The target was a BolA family transcriptional regulator from Anaplasmataceae.

Target sequence: MNITQEIEKKINDAINVHHISVIDESGDHAGHHFVSQSATSHIKLIVVSDDFSNMTSLARHKLIYKILEEEIKLIHAISLNLYTQDEYRLNK

Starting nanobody, numbered sequentially along the chain: QLQLVESGGGLVQAGGSMRLSCAASGTFSIRGMGWHRQAPGKQRELVAKIGAASIKYDDSVKGRFTISRDNTKNTVYLQMNSLKVEDTAVYYCAAAAIGDYNRRYWGQGTQVTVSS

Backbone model:
Amino acid sequence: MNITQEIEKKINDAINVHHISVIDESGDHAGHHFVSQSATSHIKLIVVSDDFSNMTSLARHKLIYKILEEEIKLIHAISLNLYTQDEYRLNK
Amino acid sequence: QLQLVESGGGLVQAGGSMRLSCAASGTFSIRGMGWHRQAPGKQRELVAKIGAASIKYDDSVKGRFTISRDNTKNTVYLQMNSLKVEDTAVYYCAAAAIGDYNRRYWGQGTQVTVSS
């Protein structure tokens, strides 16, 4: 299972997901040298879940970093967009 | 080192009711507790999962099954009403242990058999 599939699995295991998008943006940074055998260096992660209700943005980020603590060690950069369903509708 | 113990399975007539329990033991933060089931020759499928502020059900059980959680005891329940023969399966409790590399844990399973 590749790292994007593992990210999706771990998030789905830990919270109820309405929508998840794991976008590999490593090609946008092709000029960078990476010593890892992984082809994935930059991830954009969009998670829509009503389990984020009553959570600050900081609390949401902390939860996701904890869920993905192993995967974060393998990725140079990760961008997090964390919404409830209502927030996602307004942000489209 | 999270342990999940299911109980409450057995034999029941179609149209009947049954309640499953799953108790979790361990020192980790537990999230995404829920139930999956596996019928003979089929893949394990989600039945119900309880989140911090949401509940998810498979379409085939909506309106008949209710998941709930005892917040004082890392325990979830599955109330199964209006049981059908097609609900016959081994039911597994599942959870994610946050802080143990977010490992997914499964119980040993409990058989639910619905007779016509």

All structures and binding effects described here were computed, not measured.

## Variant 1: G51→N + I98→P

G51→N + I98→P ranked lower than the starting design. The binder's G51, in CDR2, had grazed target N16 and D51, while I98, in CDR3, had rested against target K66. The variant could not be placed reliably on the target. Asparagine may have crowded one loop or proline distorted the other, but their effects could not be separated.

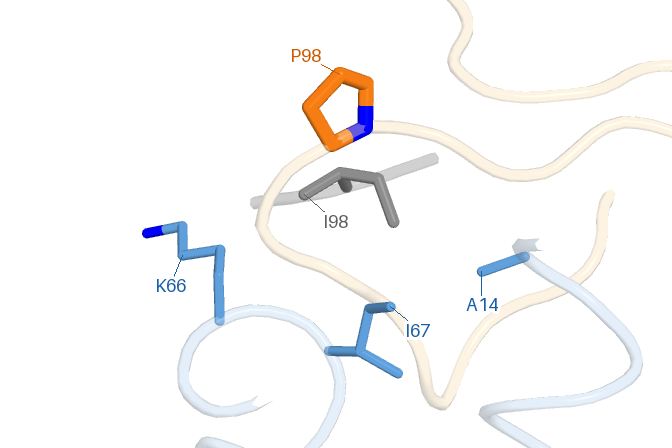
I98→P laid onto the earlier pose near target A14, K66 and I67, with the old side chain gray, the new one orange and target residues blue. Here and below, any dashes link polar atoms that lie close in one sampled model; a bond that most other predictions lack is treated as absent in the text.

## Variant 2: N102→Y

The calculation disfavored N102→Y, in CDR3. The asparagine had hydrogen-bonded to the backbone of target K66 and I67 and packed against I67. No dependable complex emerged, perhaps because a large ring could not reproduce the short polar links used by the starting pose.

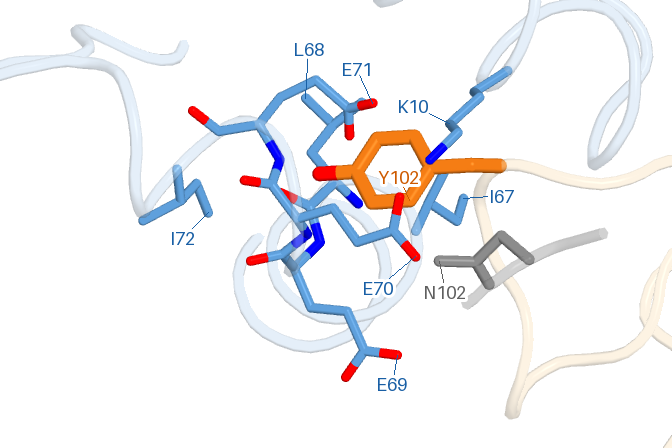
N102→Y laid onto the earlier pose near target K10, I67 and E70.

## Variant 3: N102→F

N102→F was also inferior to the start by the score. Phenylalanine's side chain cannot form those hydrogen bonds to target K66 and I67. With the placement uncertain, one could only infer that, in this background, nothing made up for their loss.

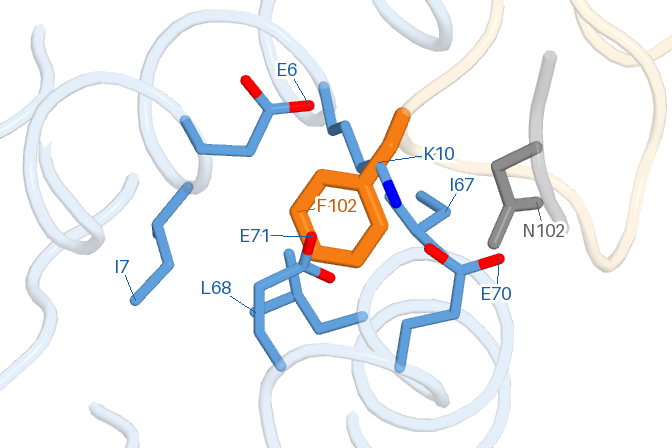
N102→F laid onto the earlier pose near target K10, I67 and E70.

## Variant 4: G99→S

G99→S, in CDR3, ranked below the start. The glycine had only brushed target K66 and E69, and the variant gave no trustworthy pose, so the contacts did not explain the result.

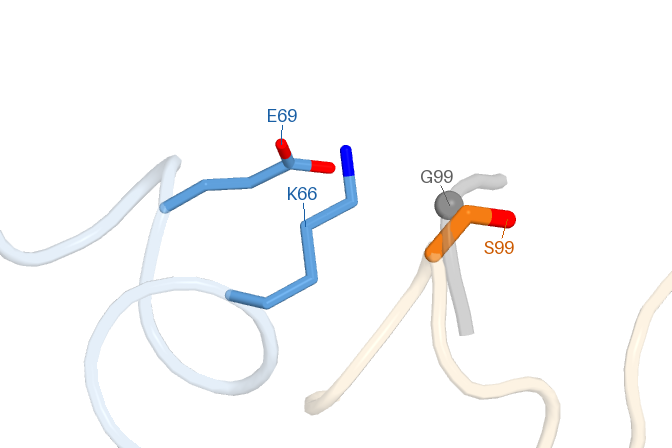
G99→S laid onto the earlier pose beside target K66 and E69.

## Variant 5: Y101→A

Y101→A was disfavored relative to the start. This CDR3 tyrosine had packed against target E70 and hydrogen-bonded through its own backbone to E69. Alanine retains the backbone groups, so losing the ring was the likelier cost, although the new complex was too uncertain to confirm it.

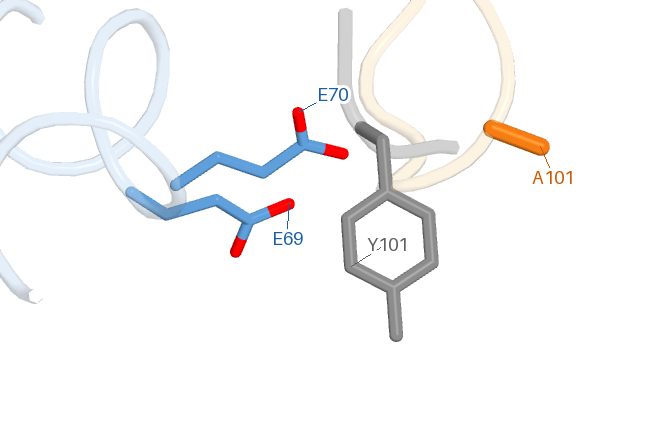
Y101→A laid onto the earlier pose beside target E69 and E70.

## Variant 6: G32→R

With G32→R in CDR1, the design ranked lower than the start. G32 had formed a backbone-to-backbone hydrogen bond with target A14, which requires the two chains to approach closely. Arginine was probably too bulky for that gap, and no convincing pose was found.

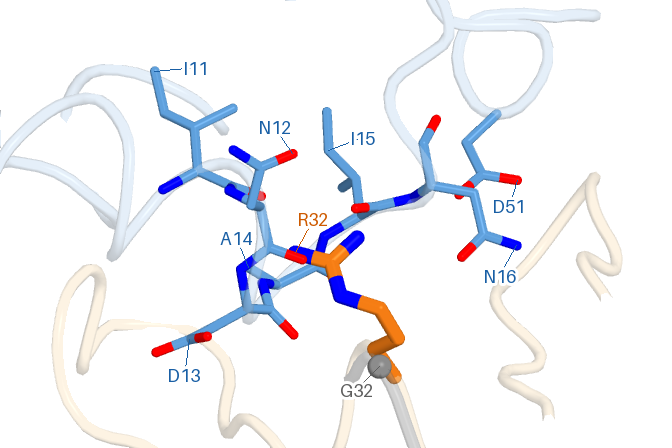
G32→R laid onto the earlier pose near target D13, A14 and I15.

## Variant 7: S54→G

S54→G, in CDR2, was inferior to the start by the score. The serine had hydrogen-bonded to target N16 and D51 through both its backbone and its hydroxyl. Glycine removes the hydroxyl and loosens the backbone, and either could explain why the variant had no well-defined placement.

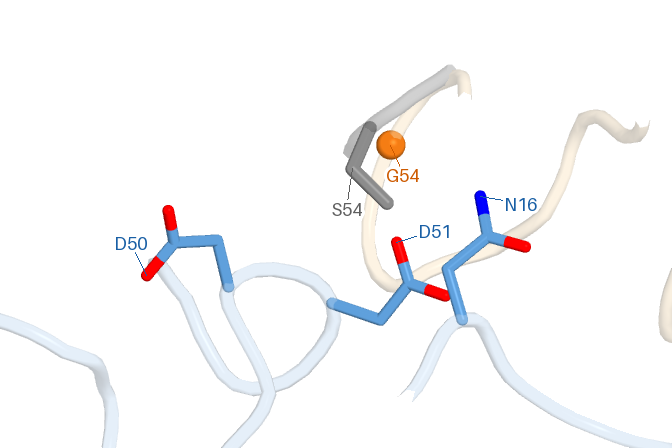
S54→G laid onto the earlier pose beside target N16, D50 and D51.

## Variant 8: K56→Y

The calculation favored the start over K56→Y. This CDR2 lysine had made only glancing contact with target N16 and V17, and the tyrosine variant's pose was unreliable. Such sparse contacts offered no clear reason for the drop.

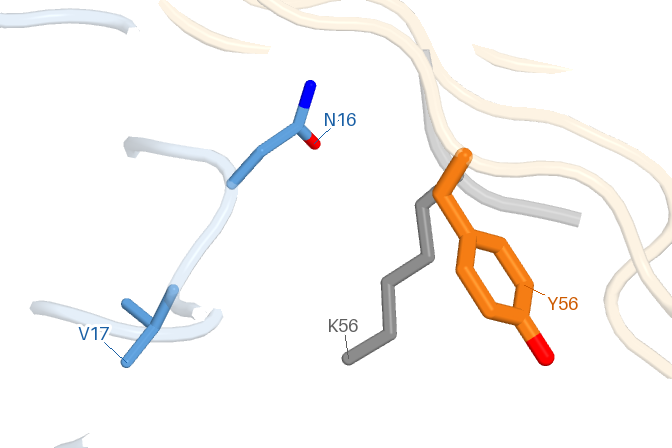
K56→Y beside target N16 and V17.

## Variant 9: R104→H

R104→H, in CDR3, ranked lower than the start. The arginine had lain against target D13 and formed a salt bridge with it. Histidine is shorter and mostly uncharged at neutral pH, so it probably could not sustain that pairing, though its own contacts remained uncertain.

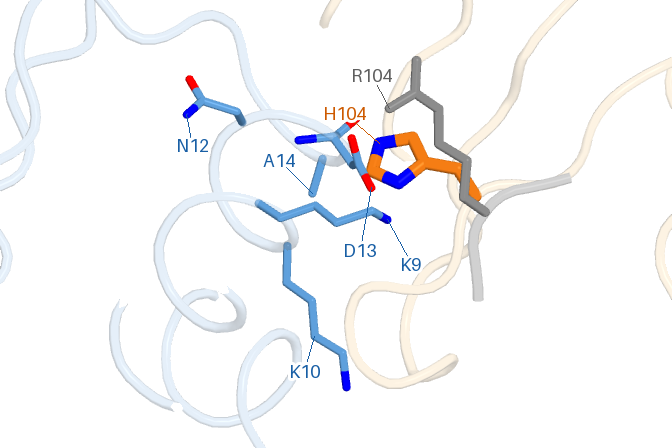
R104→H laid onto the earlier pose near target K10, D13 and A14.

## Variant 10: R31→W + K49→Y

R31→W + K49→Y was disfavored, leaving the start as the best design so far. R31, in CDR1, had packed against target A14 and L63. K49, in CDR2, had hydrogen-bonded to the backbone of target N12 and I15 and also engaged N16. The variant had no credible pose, and either added bulk or the loss of lysine's hydrogen bonds could have been responsible.

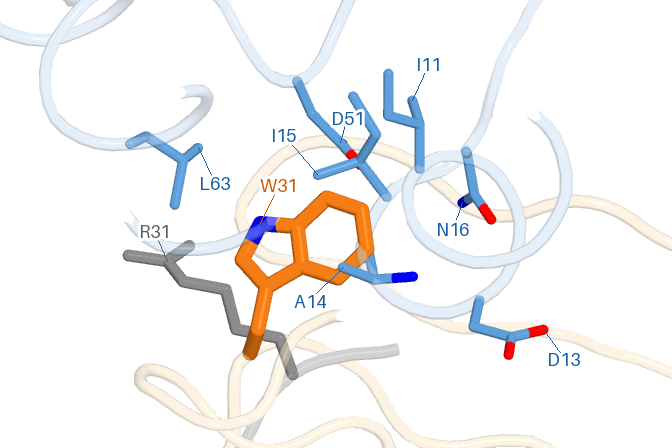
R31→W laid onto the earlier pose near target A14, I15 and L63.

## Variant 11: R31→L + G32→S

R31→L + G32→S ranked far higher than the start, and both CDR1 substitutions were carried forward. L31 kept the packing against target A14, though not L63, and the S32 hydroxyl bonded to the A14 backbone where glycine had used its main chain. Leucine plausibly suited this nonpolar patch better than a charged arginine, while serine was small enough to fit. Neither could be credited alone.

The wider interface shifted too. Binder S54 gained packing against target D50, binder Y101 moved from target E70 to K66 and I67, and binder A96 and I98 lost their packing against the target.

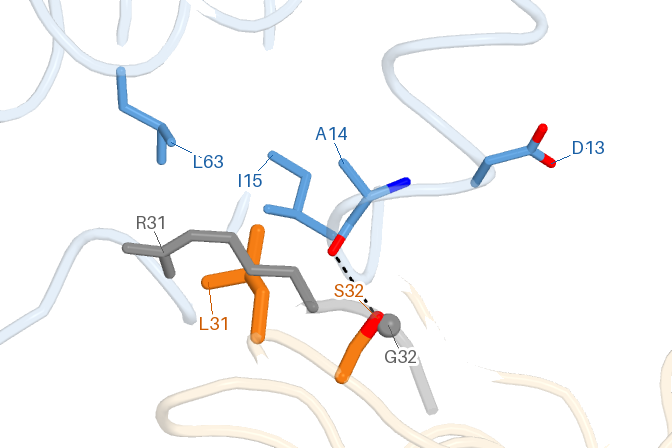
R31→L + G32→S beside target D13, A14, I15 and L63.

## Variant 12: K49→Y

On its own, K49→Y ranked far below the best design so far. The lysine had hydrogen-bonded to the backbone of target N12, D13 and I15 while lying against N16. A lysine's charged tip can donate to several carbonyls at once, which tyrosine cannot match. That loss probably explained the absence of a reliable pose.

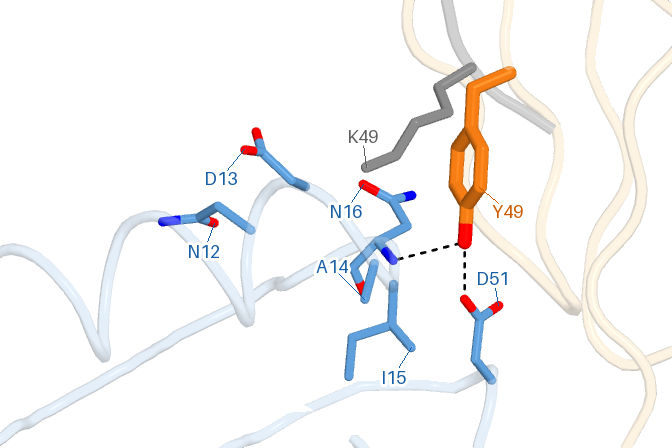
K49→Y beside target N12, D13, I15 and N16.

## Variant 13: K56→E

K56→E was inferior by the score to the best design so far. In that design, K56 packed against target N16 and hydrogen-bonded to the V17 backbone, whereas glutamate only skimmed N16. Binder K49 also lost its bond to target D13, and new packing by binder L31 and I98 did not compensate. A negative charge may have been unwelcome on a loop facing target D50 and D51.

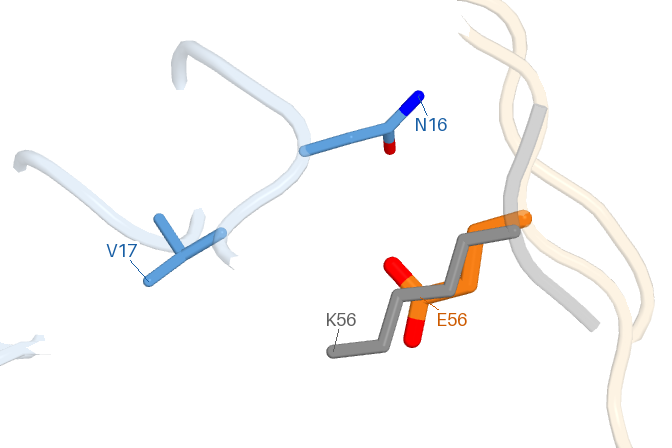
K56→E beside target N16 and V17.

## Variant 14: K49→I + A53→R

The calculation strongly disfavored K49→I + A53→R, both in CDR2. Isoleucine had no way to replace lysine's side-chain bonds to the backbone of target N12, D13 and I15. A53 had sat against target D51 and bonded to it through its backbone, so arginine may have crowded that spot despite its complementary charge. The pose was doubtful, and each substitution's share was unknown.

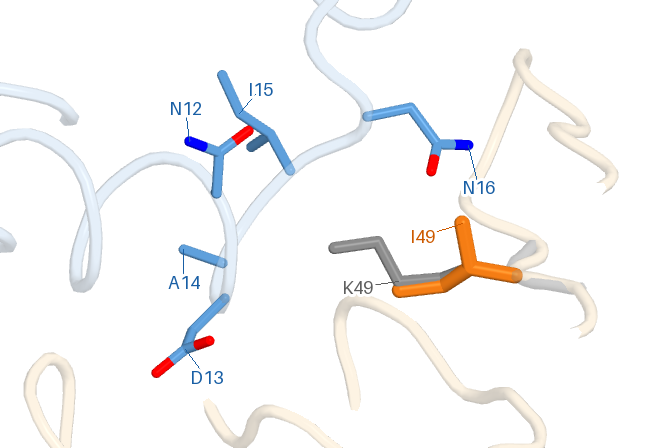
K49→I laid onto the earlier pose near target N12, D13, I15 and N16.

## Variant 15: G51→L + N102→E

G51→L + N102→E ranked far lower than the best design so far. G51 had lightly touched target N16 and D51, and N102 in this background had hydrogen-bonded to target K10. Leucine might have lacked room, or glutamate might have been repelled by target D13, but there was no secure pose to test either idea.

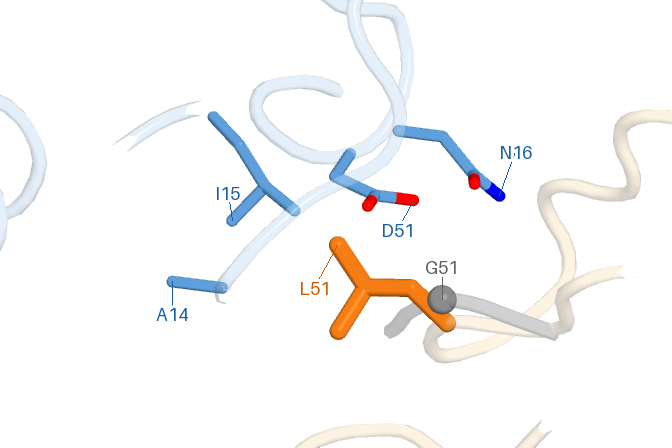
G51→L laid onto the earlier pose near target A14, N16 and D51.

## Variant 16: K56→Y

K56→Y was favored over the best design so far and was kept. Tyrosine merely grazed target N16, giving up lysine's closer packing and its bond to the V17 backbone, so the contacts did not explain the gain. The same substitution had ranked lower in variant 8, before CDR1 changed, showing that its value depended on the rest of the binder.

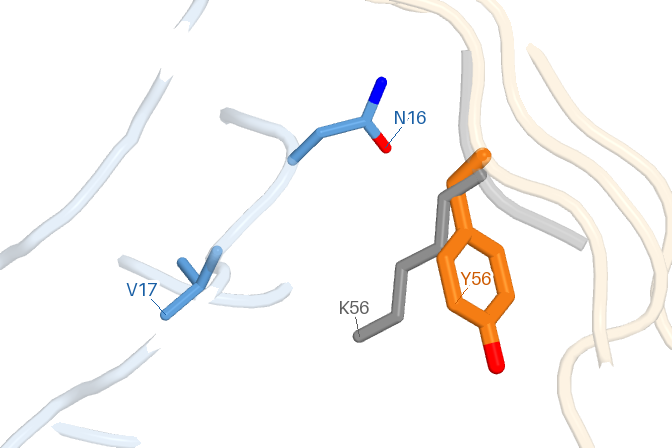
K56→Y beside target N16 and V17.

## Variant 17: N102→F

N102→F was superior by the score to the best design so far and was carried forward. In place of asparagine's hydrogen bond to target K10, the ring packed against K10, D13, A14 and I67. Binder L31 gained packing against target L63 and I67, and binder I98 against K66. Binder A52, S54 and Y101 lost packing against target D51, D50 and K66, respectively.

Burying nonpolar surface probably outweighed the lost hydrogen bond. In variant 3, the same substitution had removed bonds to the target backbone, which may have been a costlier trade.

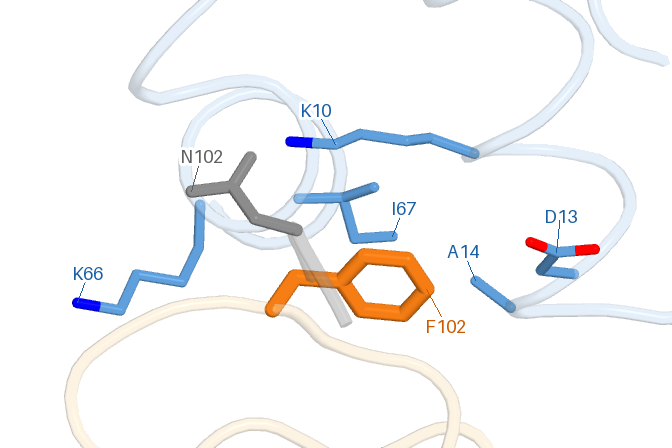
N102→F, with the old binder laid onto the new pose, near target K10, D13, A14 and I67.

## Variant 18: S54→G

S54→G ranked far below the best design so far. The serine had still been hydrogen-bonding to target N16 and D51, and without it the binder again could not be positioned with confidence. A drop in both backgrounds suggested that this serine was an anchor.

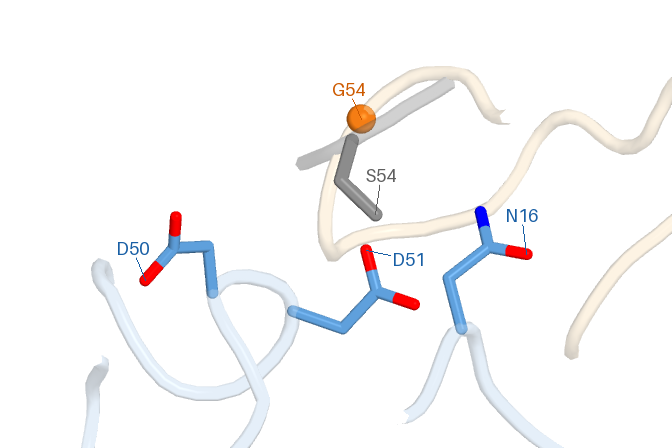
S54→G laid onto the earlier pose beside target N16, D50 and D51.

## Variant 19: I98→T

I98→T ranked about level with the best design so far and was not adopted. Threonine packed against target K66 as isoleucine had. Both branch close to the backbone, so shape may have mattered more here than hydrophobicity.

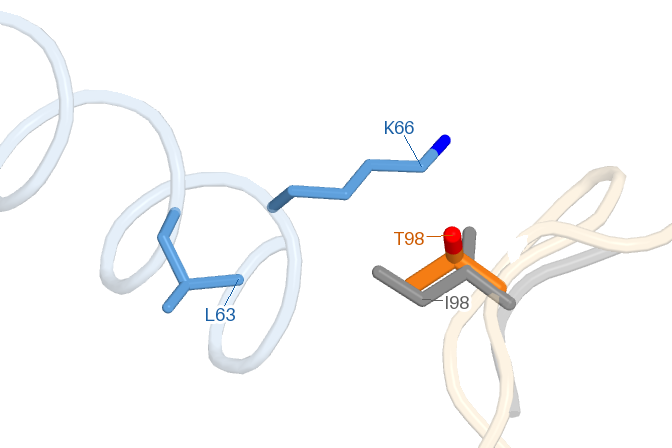
I98→T beside target L63 and K66.

## The final design

The best design overall was variant 17, carrying R31→L + G32→S + K56→Y + N102→F. It ranked far higher than the start, and its interface was predicted with confidence.

Final sequence: QLQLVESGGGLVQAGGSMRLSCAASGTFSILSMGWHRQAPGKQRELVAKIGAASIYYDDSVKGRFTISRDNTKNTVYLQMNSLKVEDTAVYYCAAAAIGDYFRRYWGQGTQVTVSS

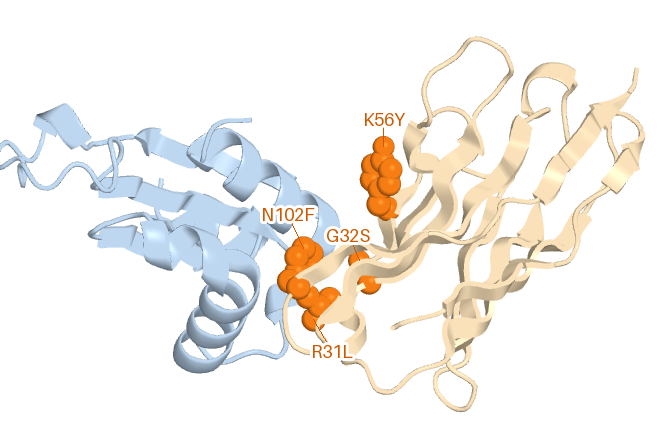
The whole final complex, with the target pale blue, the binder pale orange and the side chains that differ from the start as orange spheres.

## What this target wants from a binder

The predictions favored a binder that hydrogen-bonded to the target's N12 to N16 stretch and to D51. That called for lysine at binder position 49 to reach the target backbone, and serine at 54 to bridge target N16 and D51, supported by backbone bonds from binder A52 and A53 to D51. Arginine at 104 supplied a salt bridge to target D13, and a small residue at 32, serine in the final design, bonded to the adjoining target backbone.

Beside this polar network, the predictions favored covering target A14, L63 and I67 with nonpolar side chains, namely leucine at binder position 31 and phenylalanine at 102. Both F102 and Y56 were favored only once L31 and S32 were present, so a rejected substitution can merit retesting after an interface shifts. Binder position 98 accepted isoleucine or threonine.

The clearest changes to avoid were replacing binder K49 or removing the S54 side chain. The calculation also disfavored glutamate at 56 and, in the starting background, arginine at 32, serine at 99, alanine at 101, tyrosine at 102 and histidine at 104. Larger residues at 51 and 53, tryptophan at 31 and proline at 98 appeared only in lower-ranking pairs, so the evidence against them was weaker.